# Swapping residues in a minibinder against a YopX domain protein

A tyrosine stood out from one strand of the target, its ring flanked by valine, isoleucine and phenylalanine side chains. The target was a YopX protein domain-containing protein from Bacillota, and the binder was a 72-residue minibinder. All structures and binding effects here were computed, and none was measured.

Target sequence: MREIKFRAWDNVKSEMYYVGEEGNISFGLDSNGIVAYDITEGEEEFKVLHHLQYMQYTGLKDHNGKEIYEGDILKESVEHGDIITQVVFKDYSWKEKLISSPRNHLRDYFPFGHVNVTVIGNIYENKELLEGE

Starting binder sequence: MRRAIERTLRLAKAYSGSTDPRPVSAERLPDGRLDVLIRPRPGSRRYILFVLNPEDRPQLFQTLTAAEAGLQ

Predicted complex (target, then binder):
């Protein structure tokens, strides 16, 4: 069985949760998607967490071996500067959405799949990186 | 073990809405995780698999058919 792998952003606490690394959150998978319960010790009733934003693992790692997730911000250094992109799922496949580049491009989306990139942040923890032109 | 299963049953109650979930099996994996299979109610054709970390806290769960649970 493949390992189920995703992370969740808590926009109330501004925290990123990785499945399998949280002692107080249980994640459930069913036909309707992902549900999360706060299982903090001492609570009488486990509460559903409705405010999480889920991001899938893409199955690929960057040049340094860091796992690449949906919503990650990637950098590729080229001759005249850096190409900065965001990992998205669009049209039934993973894509890189252009954030900034040293050159103008005719399209805003590129196929995802090469490993000559570095994860430099994500859209929730590093919103400043989205301010490129 | 006993407290881990009791906690898992509480979560099964919360998820399924049942008042009578029952453990079917519990298996310790080589990496220290614990798989607990719960039948959410009498006569159910579906089961819930809970994966507990080495500290016996349920991190992940999913609903399975009997075939997927290896019970057929």
């Amino acid at each position: 069985m493949r390992e189920i792998k995703f992370r969740a952003w808590d926009n109330v606490k501004s925290e990123m949760y990785y499945v399998g690394e949280e002692g107080n959150i249980s994640f459930g998978l069913d036909s309707n998607g992902i549900v999360a319960y706060d299982i903090t010790e001492g609570e009488e009733e486990f509460k559903v967490l409705h405010h999480l934003q889920y991001m899938q693992y893409t199955g690929l790692k960057d040049h340094n071996g860091k796992e690449i997730y949906e919503g990650d911000i990637l950098k590729e250094s080229v001759e005249h500067g850096d190409i900065i992109t965001q990992v998205v799922f669009k049209d039934y496949s993973w894509k890189e959405k252009l954030i900034s580049s040293p050159r103008n491009h005719l399209r805003d989306y590129f196929p995802f799949g090469h490993v000559n990139v570095t994860v430099i942040g994500n859209i929730y923890e590093n919103k400043e990186l989205l301010e490129g032109e | 073990m006993r407290r881990a299963i009791e906690r898992t049953l509480r979560l099964a109650k919360a998820y399924s809405g049942s008042t009578d979930p029952r453990p079917v099996s519990a298996e310790r994996l080589p990496d220290g995780r614990l798989d607990v299979l719960i039948r959410p109610r009498p006569g159910s054709r579906r089961y819930i698999l809970f994966v507990l970390n080495p500290e016996d806290r349920p991190q992940l769960f999913q609903t399975l058919t009997a075939a997927e649970a290896g019970l057929q």

That tyrosine was target Tyr37. The binder's first helix lay against it, while the binder's fourth strand paired with the target strand around Phe27 and Leu29. Every swap was made in the binder, and each design was compared with the baseline, the best design up to that point.

## Leu11Asn, Leu60Ser and Phe61Trp

Leu11Asn, Leu60Ser and Phe61Trp — predicted call: far worse. Binder Leu11 and Phe61 had both rested against target Tyr37, and Leu60 against target Phe27 and Leu29. The variant had no reliable docked model. Making both leucines polar probably weakened hydrophobic contact, and tryptophan may have been too bulky.

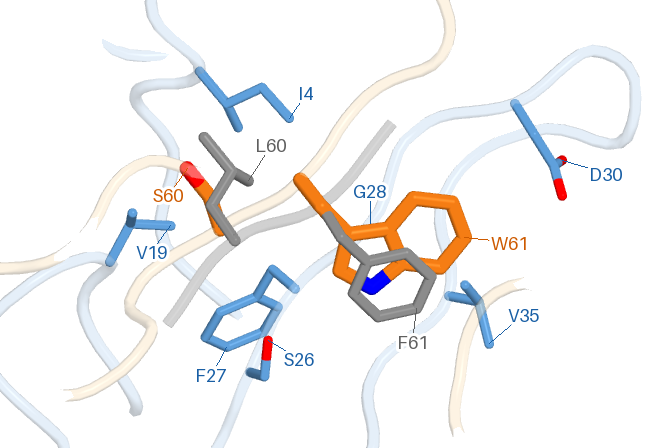
Phe61Trp and Leu60Ser near target Val19, Phe27 and Gly28, with old side chains gray, new ones orange and target residues blue. In every panel, a dashed line is a polar contact in that particular model; the text goes by what most predictions agree on, which may be fewer bonds.

## Pro58Glu, Gln59Ile and Phe61Met

Engineered into the baseline, Pro58Glu, Gln59Ile and Phe61Met were predicted to loosen binding sharply. Binder Pro58 had touched target Ile39, and Gln59 had hydrogen-bonded to the backbone of target Gly20. No convincing complex emerged. Isoleucine cannot make that side-chain bond, and methionine lacks the flat ring that had covered target Gly28.

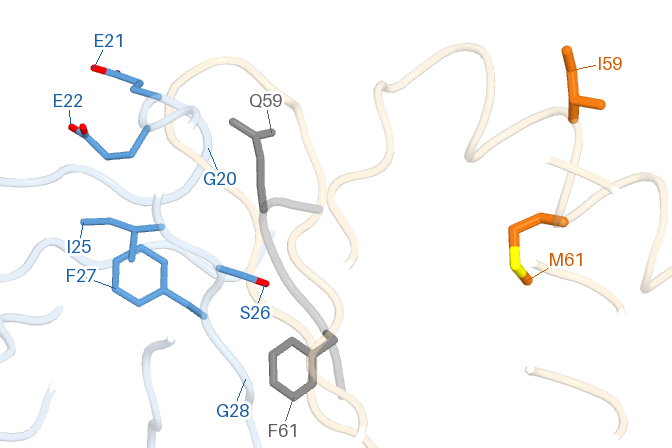
Phe61Met and Gln59Ile near target Gly20, Phe27 and Gly28.

## Arg10Leu, Gln59Arg and Phe61Tyr

Modeling suggested that, upon Arg10Leu, Gln59Arg and Phe61Tyr, the binder lost much of its affinity. Binder Arg10 had hydrogen-bonded to the backbone of target Glu43 and Glu44, which a leucine side chain cannot do. With the variant's placement uncertain, the roles of the longer arginine and the tyrosine hydroxyl stayed unknown.

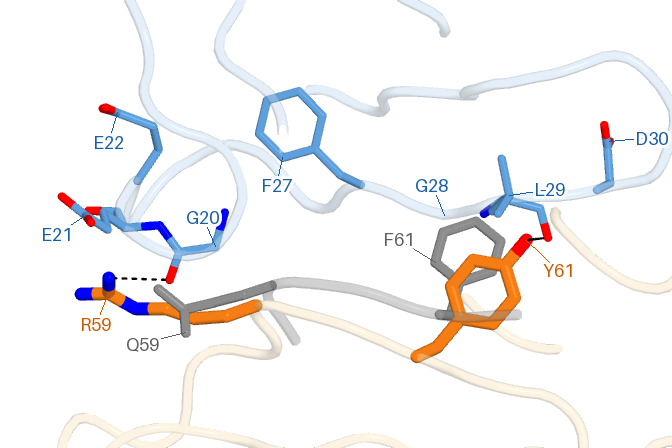
Phe61Tyr and Gln59Arg near target Glu22, Phe27 and Leu29.

## Arg57His, Pro58Ser and Phe61Glu

Predicted affinity following Arg57His, Pro58Ser and Phe61Glu turned out far lower. Binder Arg57 had hydrogen-bonded to target Gly23 and Asn24. The variant could not be docked with confidence. Serine may have made the loop floppier, and glutamate put a charge where a nonpolar ring had been.

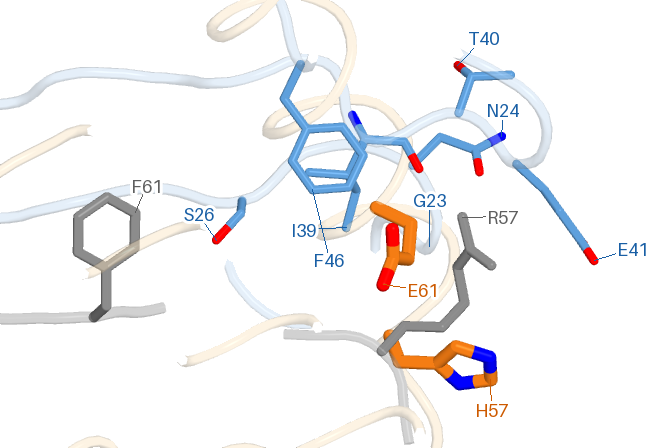
Phe61Glu and Arg57His near target Gly23, Asn24 and Ser26.

## Leu11Asn, Gln59Glu and Phe61Ala

Leu11Asn, Gln59Glu and Phe61Ala — predicted call: far worse. No dependable binding mode was found. Asparagine and alanine removed much of the binder's nonpolar cover for target Tyr37, and glutamate may have been repelled by the acidic target loop beside Gly20.

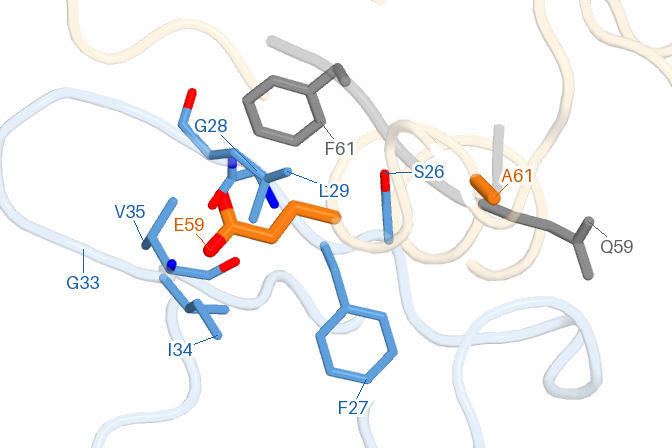
Phe61Ala and Gln59Glu near target Phe27, Gly28 and Val35.

## Arg57Lys, Gln59Pro and Thr63Val

Engineered into the baseline, Arg57Lys, Gln59Pro and Thr63Val were predicted to tighten binding. Binder Thr63 had only grazed target Leu29, whereas Val63 paired with its backbone and leaned on target Asp30. Valine favors strands, so extended pairing was a plausible source of the gain.

There were costs too. Binder Lys57 gave up the arginine's hydrogen bonds, and Pro59, lacking a backbone NH, lost the pairing with target Phe27 and bonded to Ser26 instead. Binder Pro58 gained contact with target Gly23 and Ile25. All three swaps entered the baseline.

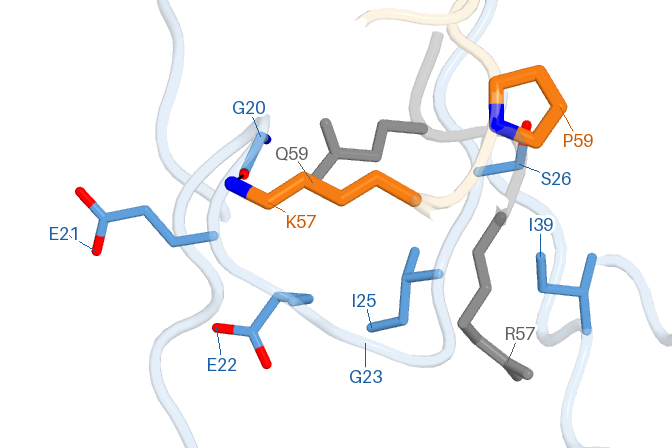
Gln59Pro and Arg57Lys near target Gly20, Gly23 and Ser26.

## Arg10Tyr, Leu11Phe and Phe61Met

Modeling suggested that, upon Arg10Tyr, Leu11Phe and Phe61Met, affinity fell steeply. Binder Arg10 and Leu11 had both touched target Phe46, and Phe61 had spanned target Phe27, Gly28, Val35 and Tyr37. The variant found no credible fit. The swaps were largely hydrophobic, so shape may have mattered more than greasiness.

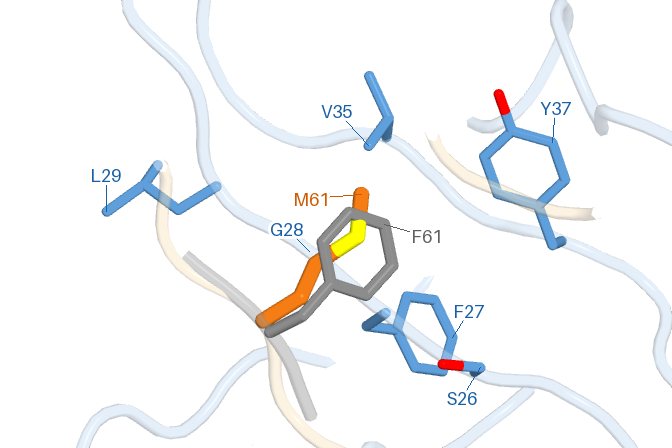
Phe61Met near target Phe27, Gly28, Val35 and Tyr37.

## Lys57Tyr, Pro58Thr and Pro59Gln

Predicted affinity following Lys57Tyr, Pro58Thr and Pro59Gln turned out much lower. Binder Lys57 had made little contact, but Pro58 had nestled against target Gly23 through Ser26 and Ile39. The variant's position was unresolved. Glutamine had fitted position 59 in the starting design, so suspicion fell more on the other swaps.

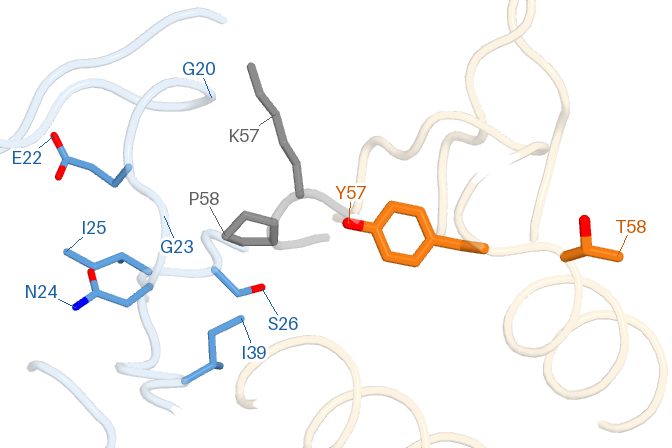
Pro58Thr and Lys57Tyr near target Gly23, Ile25 and Ile39.

## Leu11Tyr and Ala14Met

Leu11Tyr and Ala14Met — predicted call: far worse. Binder Leu11 had sat among target Ser26, Tyr37, Ile39 and Phe46, with Ala14 also against Tyr37. No trustworthy complex formed in the model. Enlarging both side chains may have pushed the helix off this patch.

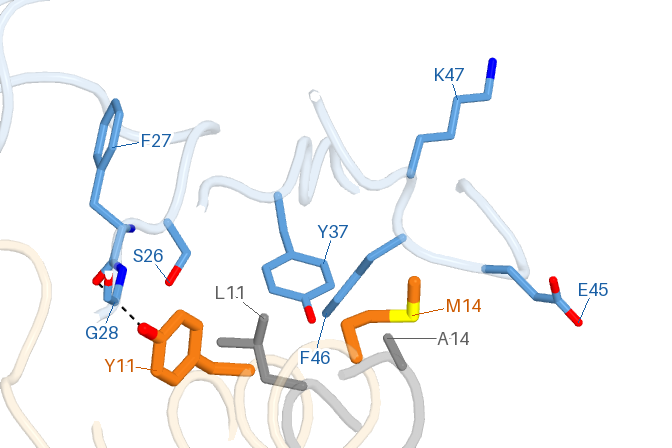
Leu11Tyr and Ala14Met near target Tyr37 and Phe46.

## Leu60Lys and Phe61Ile

Engineered into the baseline, Leu60Lys and Phe61Ile were predicted to weaken binding greatly. Binder Leu60 had touched target Val19, an unpromising neighbor for a charge. Branched isoleucine probably could not lie over target Gly28 as the ring had, although the docking was too uncertain to confirm this.

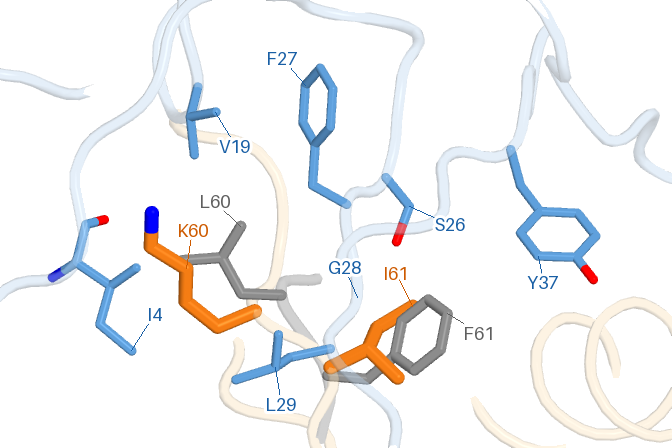
Phe61Ile and Leu60Lys near target Val19, Gly28 and Tyr37.

## Leu11Phe and Phe61Ser

Modeling suggested that, upon Leu11Phe and Phe61Ser, the binder lost considerable affinity. Both original side chains had met target Tyr37, and the variant had no well-defined placement. A ring added on the helix apparently could not stand in for the one removed from the strand.

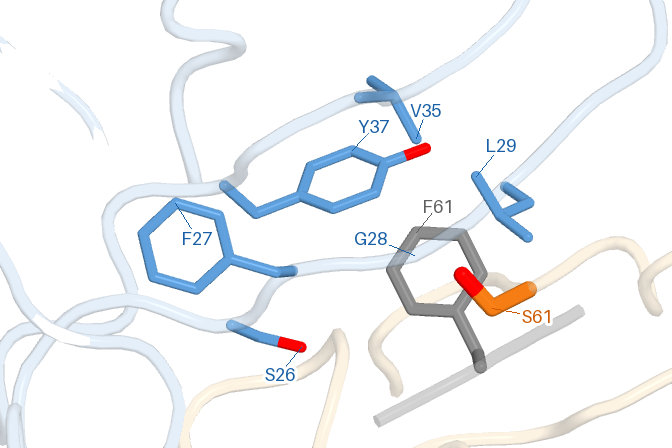
Phe61Ser near target Gly28, Val35 and Tyr37.

## Tyr15Phe, Pro59Gln and Gln62Met

Predicted affinity following Tyr15Phe, Pro59Gln and Gln62Met turned out higher. Binder Gln59 regained backbone pairing with target Phe27, lay along Gly20 to Glu22 and hydrogen-bonded to the Glu22 backbone. Binder Phe15 lost the tyrosine's bond to target Asp30 but stayed against Val35 and Tyr37, and Met62, like the glutamine, only brushed target Leu29.

Binder Arg7 also recovered a bond to the target Ile39 backbone that it had in the starting design. Restored strand pairing was a likely contributor, though no swap was tested alone. This design became the baseline.

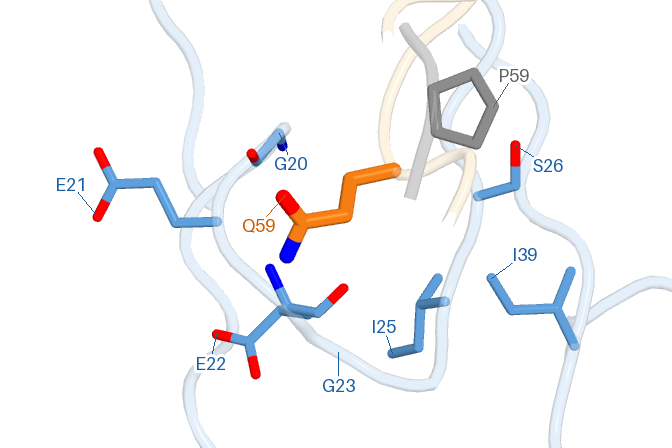
Pro59Gln near target Gly20, Glu21 and Glu22.

## Asp35His and Met62Leu

Asp35His and Met62Leu — predicted call: better. Binder Leu62 settled against target Leu29, which methionine had hardly reached, suggesting a snugger hydrophobic fit. Binder position 35 made no consistent target contact before or after, but an indirect effect remained possible. Both swaps were carried forward.

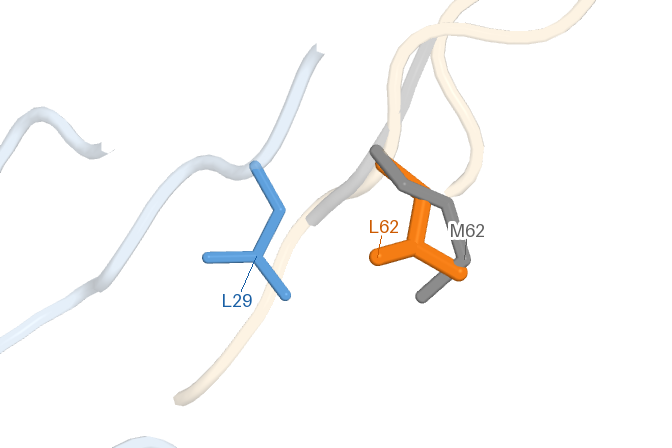
Met62Leu beside target Leu29.

## Ala14Glu, Lys57Asn and Leu62Val

Engineered into the baseline, Ala14Glu, Lys57Asn and Leu62Val were predicted to loosen binding substantially. The shorter binder Val62 and Asn57 kept only faint contact with target Leu29 and Gly23, respectively. Binder Glu14 pressed on target Tyr37, perhaps unfavorably, since it brought a charge to a nonpolar patch. Binder Gln59 lost packing against target Glu21 and Glu22, and new hydrogen bonds from Arg10 and Gln59 apparently did not compensate.

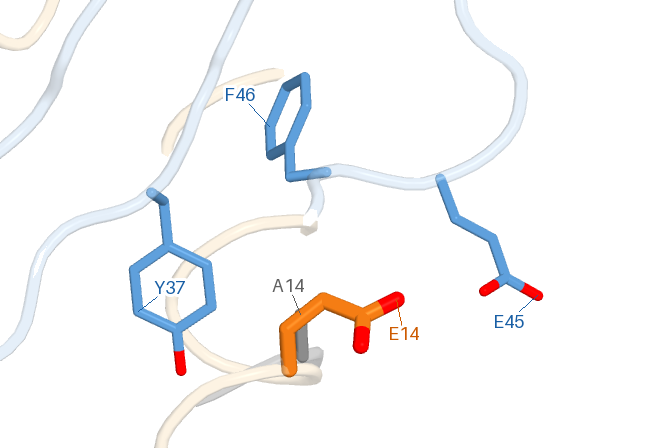
Ala14Glu near target Tyr37, Glu45 and Phe46.

## Gln59Pro and Leu64Ile

Modeling suggested that, upon Gln59Pro and Leu64Ile, affinity dropped sharply. No reliable pose remained. Proline could not keep binder Gln59's pairing with target Phe27, while Leu64 had made no lasting target contact. Proline had been part of an earlier predicted gain, however, so its cost may have depended on its neighbors, or isoleucine may have contributed.

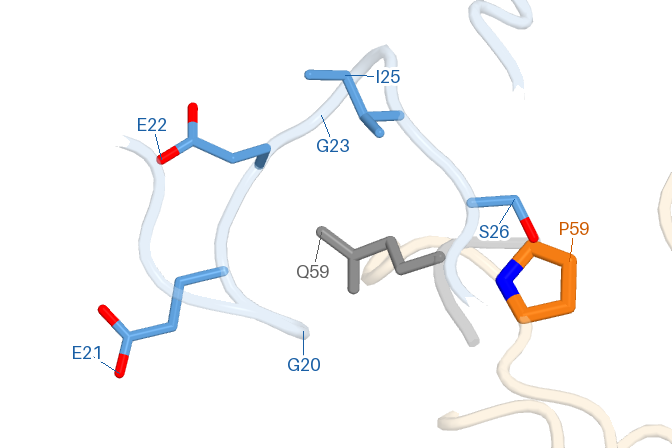
Gln59Pro near target Gly20, Glu22 and Ser26.

## Arg7Leu, Pro58Ile and Gln59Lys

Predicted affinity following Arg7Leu, Pro58Ile and Gln59Lys turned out far lower. Binder Arg7 had formed a salt bridge with target Glu41 and bonded to the Ile39 backbone, both impossible for a leucine side chain. The other swaps may have unsettled the loop beside target Ser26, but the model placed the variant too poorly to tell.

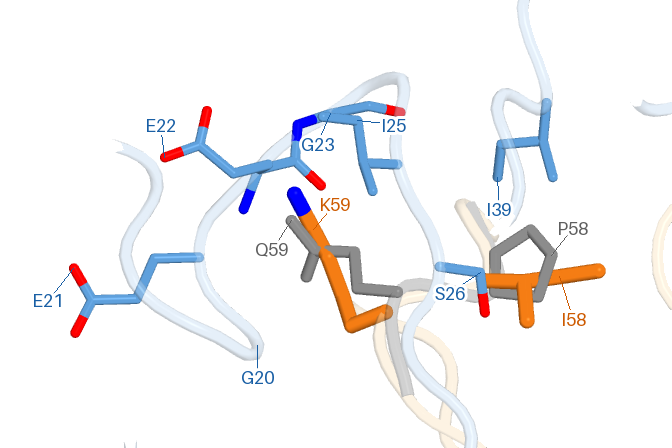
Gln59Lys and Pro58Ile near target Glu22, Ser26 and Ile39.

## What the predictions favored

The best design came from the Asp35His and Met62Leu step. It had a confidently modeled interface and was predicted to bind far better than the start, from which it differed by Tyr15Phe, Asp35His, Arg57Lys, Gln62Leu and Thr63Val.

Final binder sequence: MRRAIERTLRLAKAFSGSTDPRPVSAERLPDGRLHVLIRPRPGSRRYILFVLNPEDKPQLFLVLTAAEAGLQ

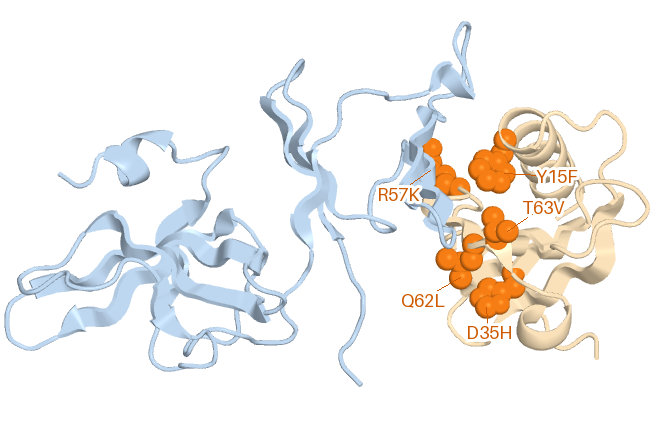
The final complex, with the target pale blue, the binder pale orange and side chains that differ from the start as orange spheres.

The predictions favored a binder strand paired with target Phe27 and Leu29. Along it, they favored glutamine at 59 for the Gly20 to Glu22 loop, phenylalanine at 61 over Gly28, leucines at 60 and 62 against Leu29, and valine at 63 to extend the pairing, with Pro58 leading into the strand. On the binder helix, they favored Leu11, a small Ala14 and an aromatic residue at 15 around target Tyr37, with Arg10 against target Phe46 and Arg7 reaching target Glu41.

The predictions argued against replacing binder Phe61, Leu11 or Pro58, adding charge to the nonpolar contacts, or shortening Leu62. Every design that did so was predicted to be far worse, though each carried several swaps, so these cautions applied more firmly to the combinations than to any single residue.